Client: The target is a deazaflavin-dependent oxidoreductase of the nitroreductase family, from Micrococcales: MWNVCRSEIASIGVNNDVTTALHRSQLIDLTTTGRRSGLPRRIEIFLHDEDGVLFITGMPRRDRTRDWIHNITADPHVIVHLKQGIHADVPATARVITDPHEARPLIEAAARRWRRDDVDEMIAHSPLIVLTPATPPAA

The starting design is a 76-residue minibinder: MDKDFIRYSKKVIRFAKRMGVSKVKIVEFIQEYDGGSLIAEFIYPDGKKSEMVINGDGMLYDRKTNKFIEYLEDEE

The predicted pose of the binder on its target:
């Protein structure tokens, strides 16, 4: 359930404000469910927005898979915690992207931000998830 | 004792020295996989402050503006 008890929200407009805020490339917290522990695991990470696609990626690493990828593979339900201007906890479903054709435009956007030129290495060895936010229930 | 805390701190302090920062305050170290996140406050000679975060990949961001600043390489 979304946080709707604040004095500043009394209408459906809150949902639109959160949706708009989601579609900004920004630092967030991401909560996943720990694969081994079953407990929430919260990290600070950069959320990218490329043409309305919300995604998270990182540096290419040939020798390891990130724990948050393992957690998402086991349980794809995550929480996106917005903390830039608007504070909101947004449930979402994460999908791990392995298709290089789907990955390329997203990885190119991250590479531009990070001023990197090793796009093929990133496609092959960077983690990549796309996030689909849950819609709040209609009243 | 935490190897990641030392590694992140060294990266951040080296960058801060290059940028003319007068003091680095470590605000928080979040020990998570990917090396966690280290949050630091830079205090400049004129008293101005910036809040920075570095992650396990070495990516440094300004936490207030969301600007990516720089990839910080390991020493050596």
């Amino acid at each position: 359930m979304w946080n709707v008890c604040r004095s500043e929200i009394a209408s459906i407009g809150v949902n639109n404000d959160v949706t708009t805020a989601l579609h900004r490339s920004q630092l967030i917290d991401l909560t996943t469910t720990g694969r081994r522990s079953g407990l929430p695991r919260r990290i600070e990470i950069f959320l990218h927005d490329e043409d309305g696609v919300l995604f998270i990626t990182g540096m290419p690493r040939r020798d390891r898979t990130r724990d948050w990828i393992h957690n998402i593979t086991a349980d794809p339900h995550v929480i996106v915690h917005l903390k830039q201007g608007i504070h909101a906890d947004v449930p979402a479903t994460a999908r791990v992207i392995t298709d290089p054709h789907e990955a390329r435009p997203l990885i190119e956007a991250a590479a531009r931000r990070w001023r990197r030129d090793d796009v093929d290495e990133m496609i092959a060895h960077s983690p990549l998830i796309v996030l689909t936010p849950a819609t709040p229930p209609a009243a | 004792m935490d190897k990641d805390f030392i590694r992140y701190s060294k990266k951040v302090i080296r960058f801060a020295k290059r940028m003319g920062v007068s003091k680095v305050k470590i605000v928080e170290f979040i020990q998570e996989y990917d090396g966690g996140s280290l949050i630091a406050e830079f205090i400049y000679p004129d008293g101005k402050k910036s809040e920075m975060v570095i992650n396990g990949d070495g990516m440094l961001y300004d936490r207030k503006t969301n600007k990516f600043i720089e990839y910080l390489e390991d020493e050596e």

What does the site look like?

Consultant: The target offers hydrophobic side chains, including L27, F46, M59 and W114, alongside many arginines, including R41, R61, R64, R66 and R115. All structures and binding effects here are computed, not measured. Each variant is ranked against the current lead, initially the starting design. From here on, residues are the binder's unless marked as the target's.

Client: Loop residue D57 forms salt bridges with target R61 and R66, while loop residue N66 hydrogen-bonds to target Q84 and the target L27 backbone. Is D57N with N66W likely to strengthen binding?

Consultant: No, it probably weakens it greatly, and no reliable pose emerges. Losing either the charge or the small hydrogen-bonding amide could be responsible.

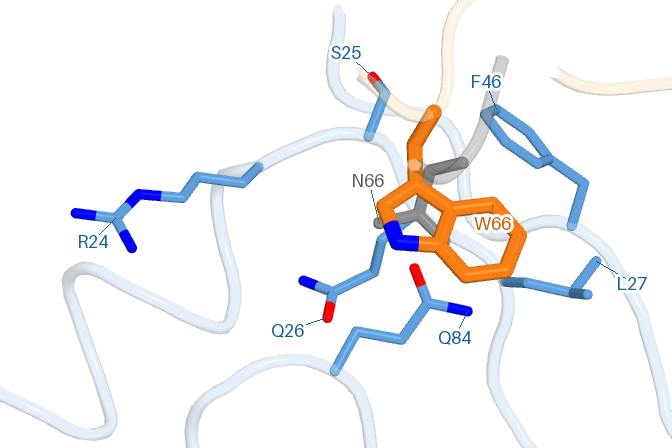
N66W near target R24, S25, Q26, L27, F46 and Q84, with the old side chain gray, the new one orange and target residues blue. The close-ups each come from a single predicted structure, whose polar contacts are dashed; a bond that most other predictions lack is treated as absent in the text.

Client: Y61, on strand 4, rests against target L27 and F46 and hydrogen-bonds to target W114. Is Y61F a predicted gain-of-affinity substitution?

Consultant: No, predicted affinity drops sharply. The binder's placement becomes uncertain. Only the hydroxyl is removed, which suggests its hydrogen bond matters.

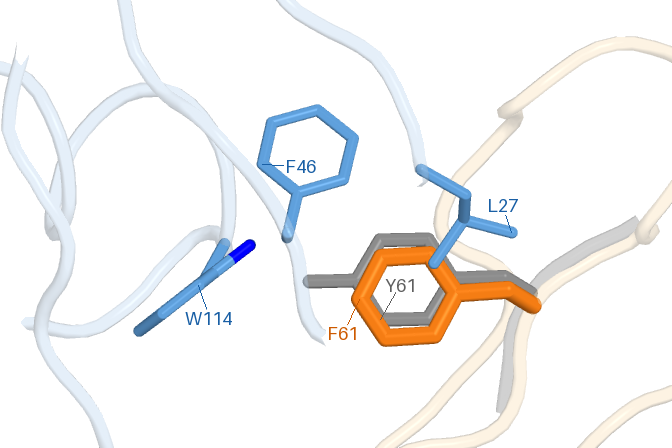
Y61F beside target L27, F46 and W114.

Client: Loop residue D34 grazes target R66, D67 and W68. D57, besides its salt bridges, hydrogen-bonds to the target M59 backbone. What's the likely effect of D34I with D57G?

Consultant: Likely a large loss in binding, with no dependable pose. Glycine removes a carboxylate suited to the target's arginines, though D34I may contribute.

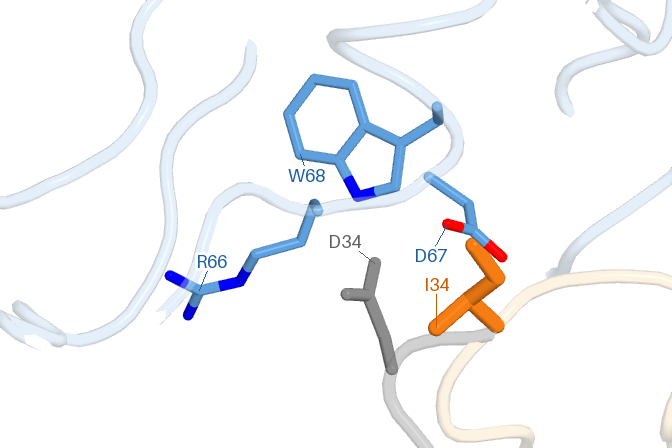
D34I overlaid on the current lead's pose, near target R66, D67 and W68.

Client: Is D34W with Y61W likely to strengthen binding? It alters that lightly touching aspartate and the tyrosine bonded to target W114.

Consultant: No, it probably weakens it severely. The complex is poorly defined. Tryptophan may be too bulky at either position.

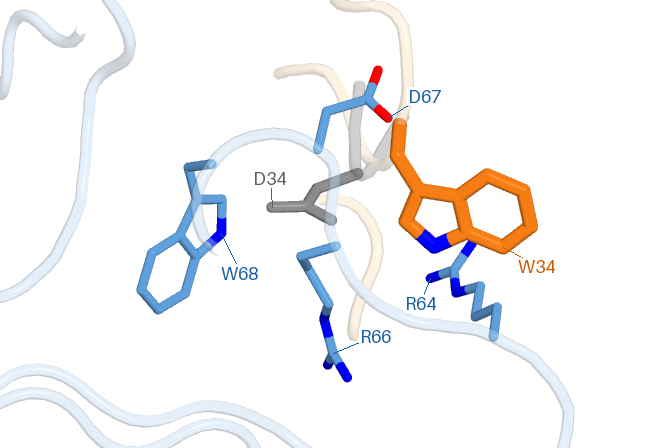
D34W overlaid on the current lead's pose, near target R64, R66, D67 and W68.

Client: Loop residue F68 lies against target R113, W114 and R115, and the backbone of I69, on strand 5, hydrogen-bonds to target R115. Is F68Q with I69W expected to gain affinity?

Consultant: No, expected affinity is far lower, and the docking is unreliable. Glutamine may poorly replace a ring that suits tryptophan and arginine surfaces, but I69W could also hurt.

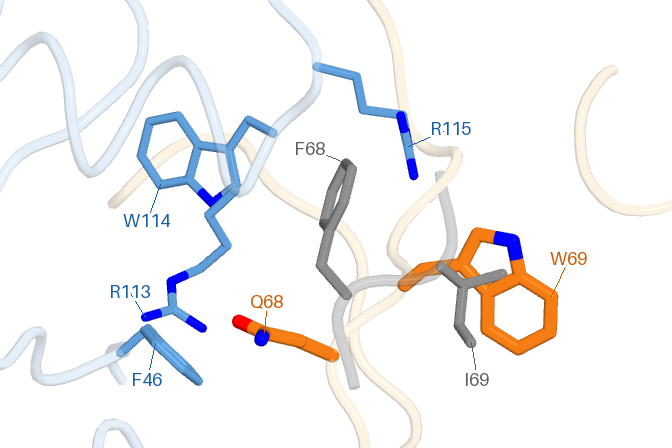
F68Q and I69W near target F46, R113, W114 and R115.

Client: D62, on strand 4, only brushes target L27. What's the likely effect of D62M?

Consultant: Likely a large loss in binding, without a settled pose. Its contacts don't explain this; perhaps the acid supports the binder's own structure.

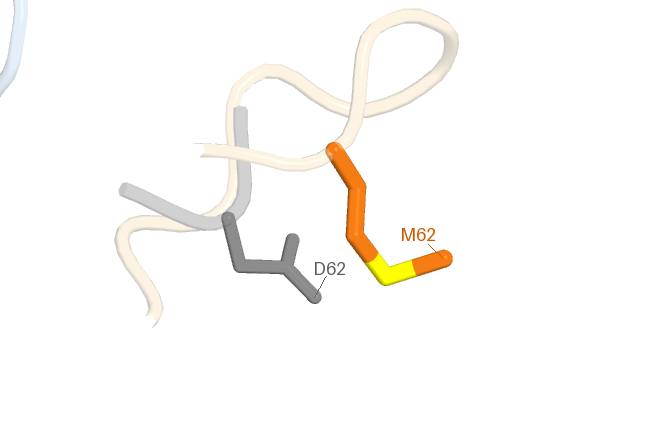
D62M, with no target residue close enough to draw.

Client: N66 sits against target Q26 and Q84 while making its hydrogen bonds. Is N66Q likely to strengthen binding?

Consultant: No, it probably weakens it greatly, leaving no trustworthy placement. The amide survives, so the extra methylene plausibly pushes it out of hydrogen-bonding position.

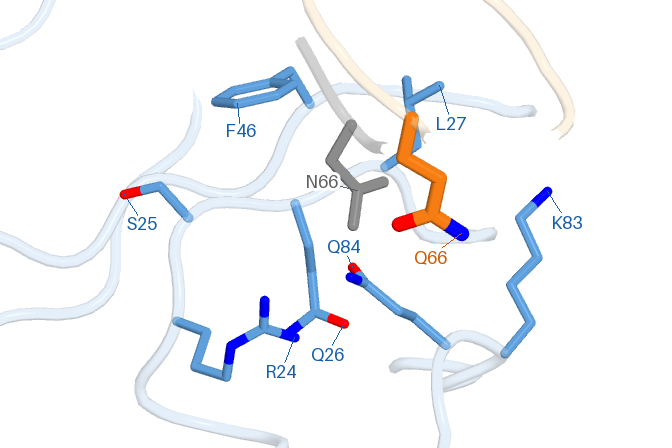
N66Q near target R24, S25, Q26, L27, F46, K83 and Q84.

Client: F68V replaces the ring lying along target R113, W114 and R115. Is it a predicted gain-of-affinity substitution?

Consultant: No, predicted affinity falls steeply, and the pose is uncertain. Hydrophobicity alone seems insufficient, since valine lacks the ring's reach and flat face.

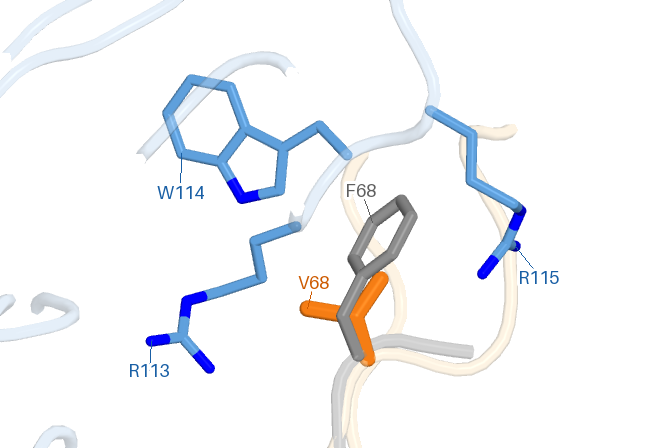
F68V overlaid on the current lead's pose, beside target R113, W114 and R115.

Client: D62 skims target L27. Loop residue R63 contacts target L27, pairs with target E44, sits near positive target K83 and hydrogen-bonds through its backbone to target Q84. What's the likely effect of D62E with R63I?

Consultant: Likely no real change, so the starting design remains the current lead. E62 has no steady contact, and I63 keeps only the backbone bond. V53 gains contact with target E44, while D57 loses its bridge to target R61. Relief of charge repulsion may offset the losses.

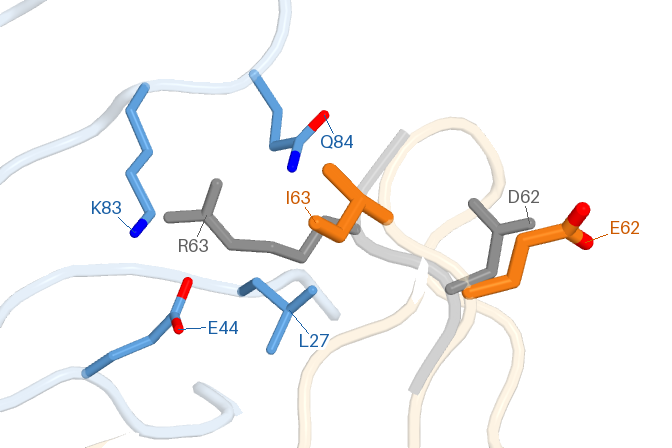
R63I and D62E near target L27, E44, K83 and Q84.

Client: V53, on strand 3, touches target L27, as Y61 does. Is V53H with Y61D likely to strengthen binding?

Consultant: No, it probably weakens it severely. No clear pose emerges. Both changes put polar groups against a hydrophobic patch, where shedding water is probably costly.

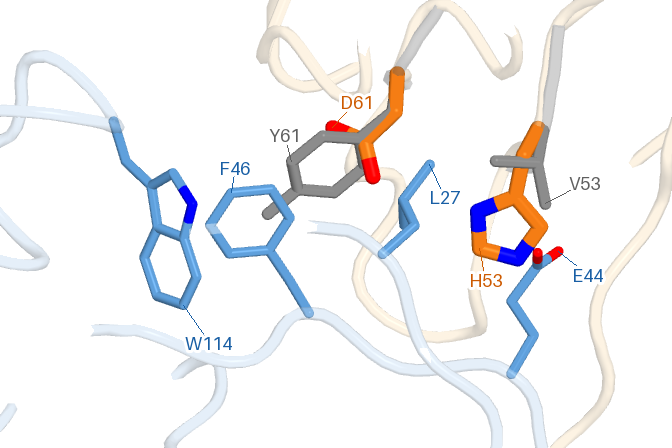
Y61D and V53H overlaid on the current lead's pose, near target L27, E44, F46 and W114.

Client: Binder M59, on strand 4, nestles against target M59 and W114, while D57 bridges target R61 and R66. Is D57E with M59S expected to gain affinity?

Consultant: No, expected affinity is much reduced, with no reliable arrangement. The longer acid may fit badly, serine may leave a gap, or both.

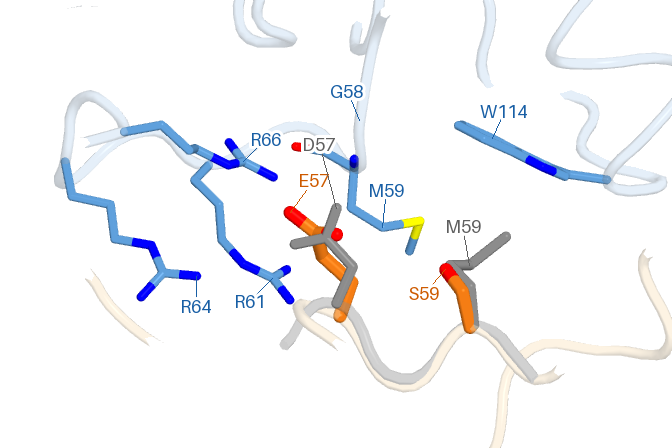
D57E and M59S overlaid on the current lead's pose, near target M59, R61, R66 and W114.

Client: F68 covers target R113 through R115, and E70, on strand 5, just reaches target R115. What's the likely effect of F68E with E70N?

Consultant: Likely a large loss in binding, with placement unresolved. An acid apparently cannot replace the ring even beside arginines, although E70N clouds that reading.

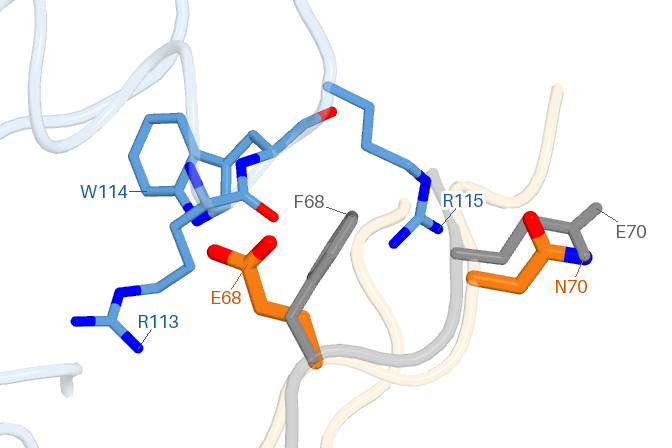
F68E and E70N overlaid on the current lead's pose, beside target R113, W114 and R115.

Client: G58, on strand 4, makes no consistent target contact. Is G58Y likely to strengthen binding?

Consultant: Yes, likely, and this variant becomes the current lead. Y58 has no steady contact either. However, the Y33 backbone now hydrogen-bonds to target D67, V53 meets target E44, and E70 forms a salt bridge with target R115. Replacing a flexible glycine may steady the strand.

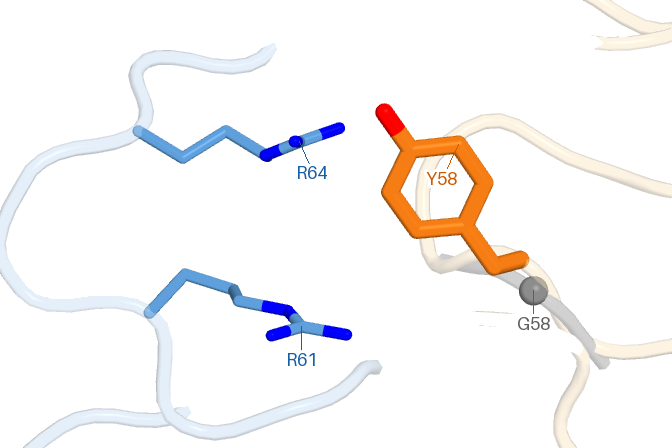
G58Y near target R61 and R64.

Client: With Y58 in place, Y61 still contacts target L27 and F46 and bonds to target W114. Is Y61F a predicted gain-of-affinity substitution here?

Consultant: No, it reduces predicted affinity. F61 touches the same residues without the hydrogen bond, while the D34 backbone gains one to target R64. The hydroxyl again appears valuable.

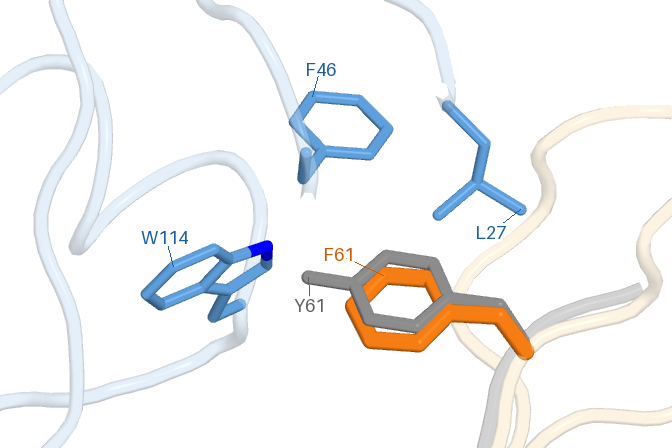
Y61F with target L27, F46 and W114.

Client: What's the likely effect of Y61N with R63P, replacing that tyrosine and the arginine that engages target E44 and Q84?

Consultant: Likely a large loss in binding, with no credible pose. Asparagine lacks the ring, and proline cannot donate a backbone hydrogen bond and may distort the loop. Either could matter.

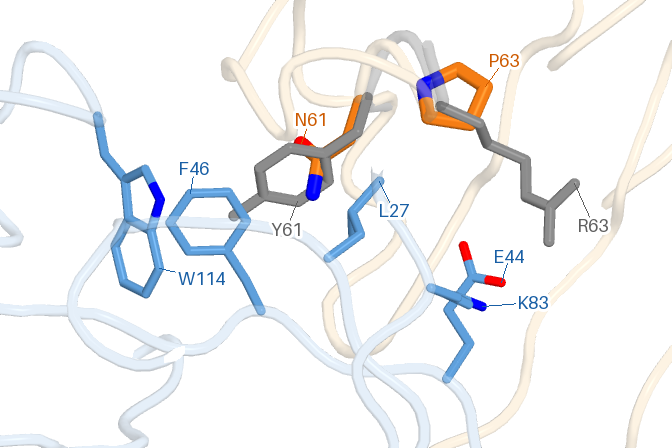
R63P and Y61N overlaid on the current lead's pose, near target L27, E44, F46, K83 and W114.

Client: I54, on strand 3, has no regular target contact, and binder M59 meets target M59 and W114. Is I54L with M59I expected to gain affinity?

Consultant: Yes, expected affinity improves, and both changes join the current lead. I59 keeps the same partners, and L54 still has none. Branched isoleucine may suit the strand, or leucine may improve internal packing; their effects cannot be separated.

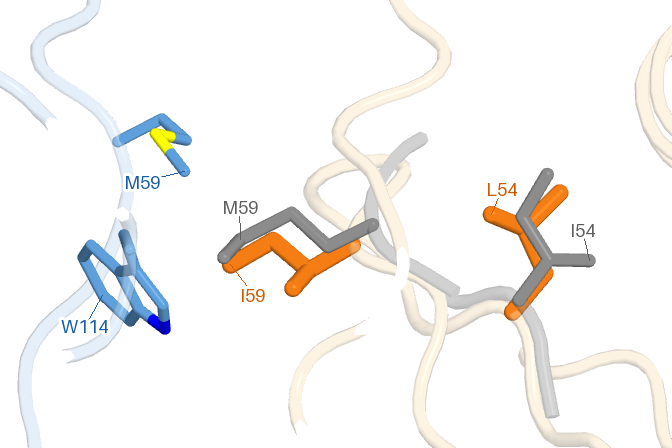
M59I and I54L with target M59 and W114.

Client: In the loops, Y33 leans on target D67 and bonds to it through the backbone, while K64 grazes target Q84. What's the likely effect of Y33G with K64V?

Consultant: Likely a gain in binding, making this the current lead. G33 only brushes target D67, and V64 still grazes target Q84. E32 gains a salt bridge with target R41, and D34 settles against target R64 and R66. Glycine may let its acidic neighbours approach those arginines, though K64V could contribute.

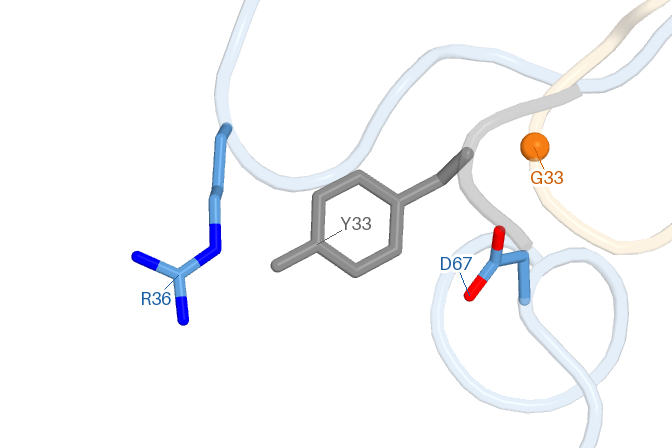
Y33G near target R36 and D67.

Client: Which design ranks highest overall?

Consultant: The one carrying Y33G, I54L, G58Y, M59I and K64V. It has a confidently modelled interface and is predicted to bind far better than the start: MDKDFIRYSKKVIRFAKRMGVSKVKIVEFIQEGDGGSLIAEFIYPDGKKSEMVLNGDYILYDRVTNKFIEYLEDEE

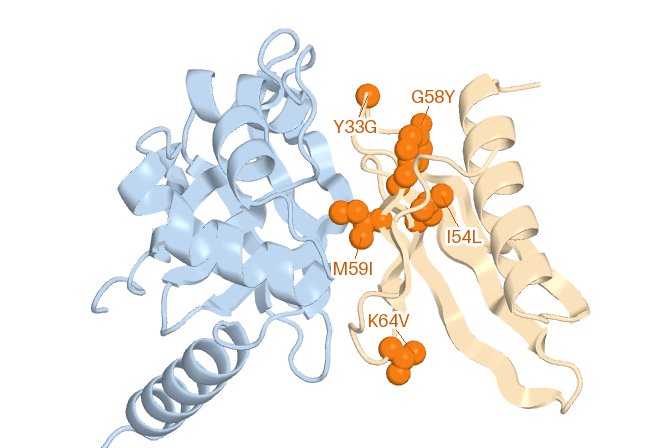
The final complex, with the target pale blue, the binder pale orange and side chains that differ from the start as orange spheres.

Client: So what does this target want from a binder?

Consultant: The predictions favor a hydrophobic centre with precisely placed hydrogen bonds. Single changes give the clearest support to Y61, with its hydroxyl at target W114; the F68 ring along target R113 through R115; and the short N66 amide at target L27 and Q84. Nonpolar V53 and I59 cover target L27, M59 and W114.

Around that centre, they favor acids facing arginines: in the final model, E32, D34, D57 and E73 pair with target R41, R64, R66 and R61, respectively. Positions with little direct contact count too, with tyrosine preferred over glycine at 58 and an acid apparently preferred at 62. They argue against shrinking the aromatic residues at 61 and 68 or lengthening N66 and, less certainly because those changes come paired, against replacing D57 or making 53 and 59 polar.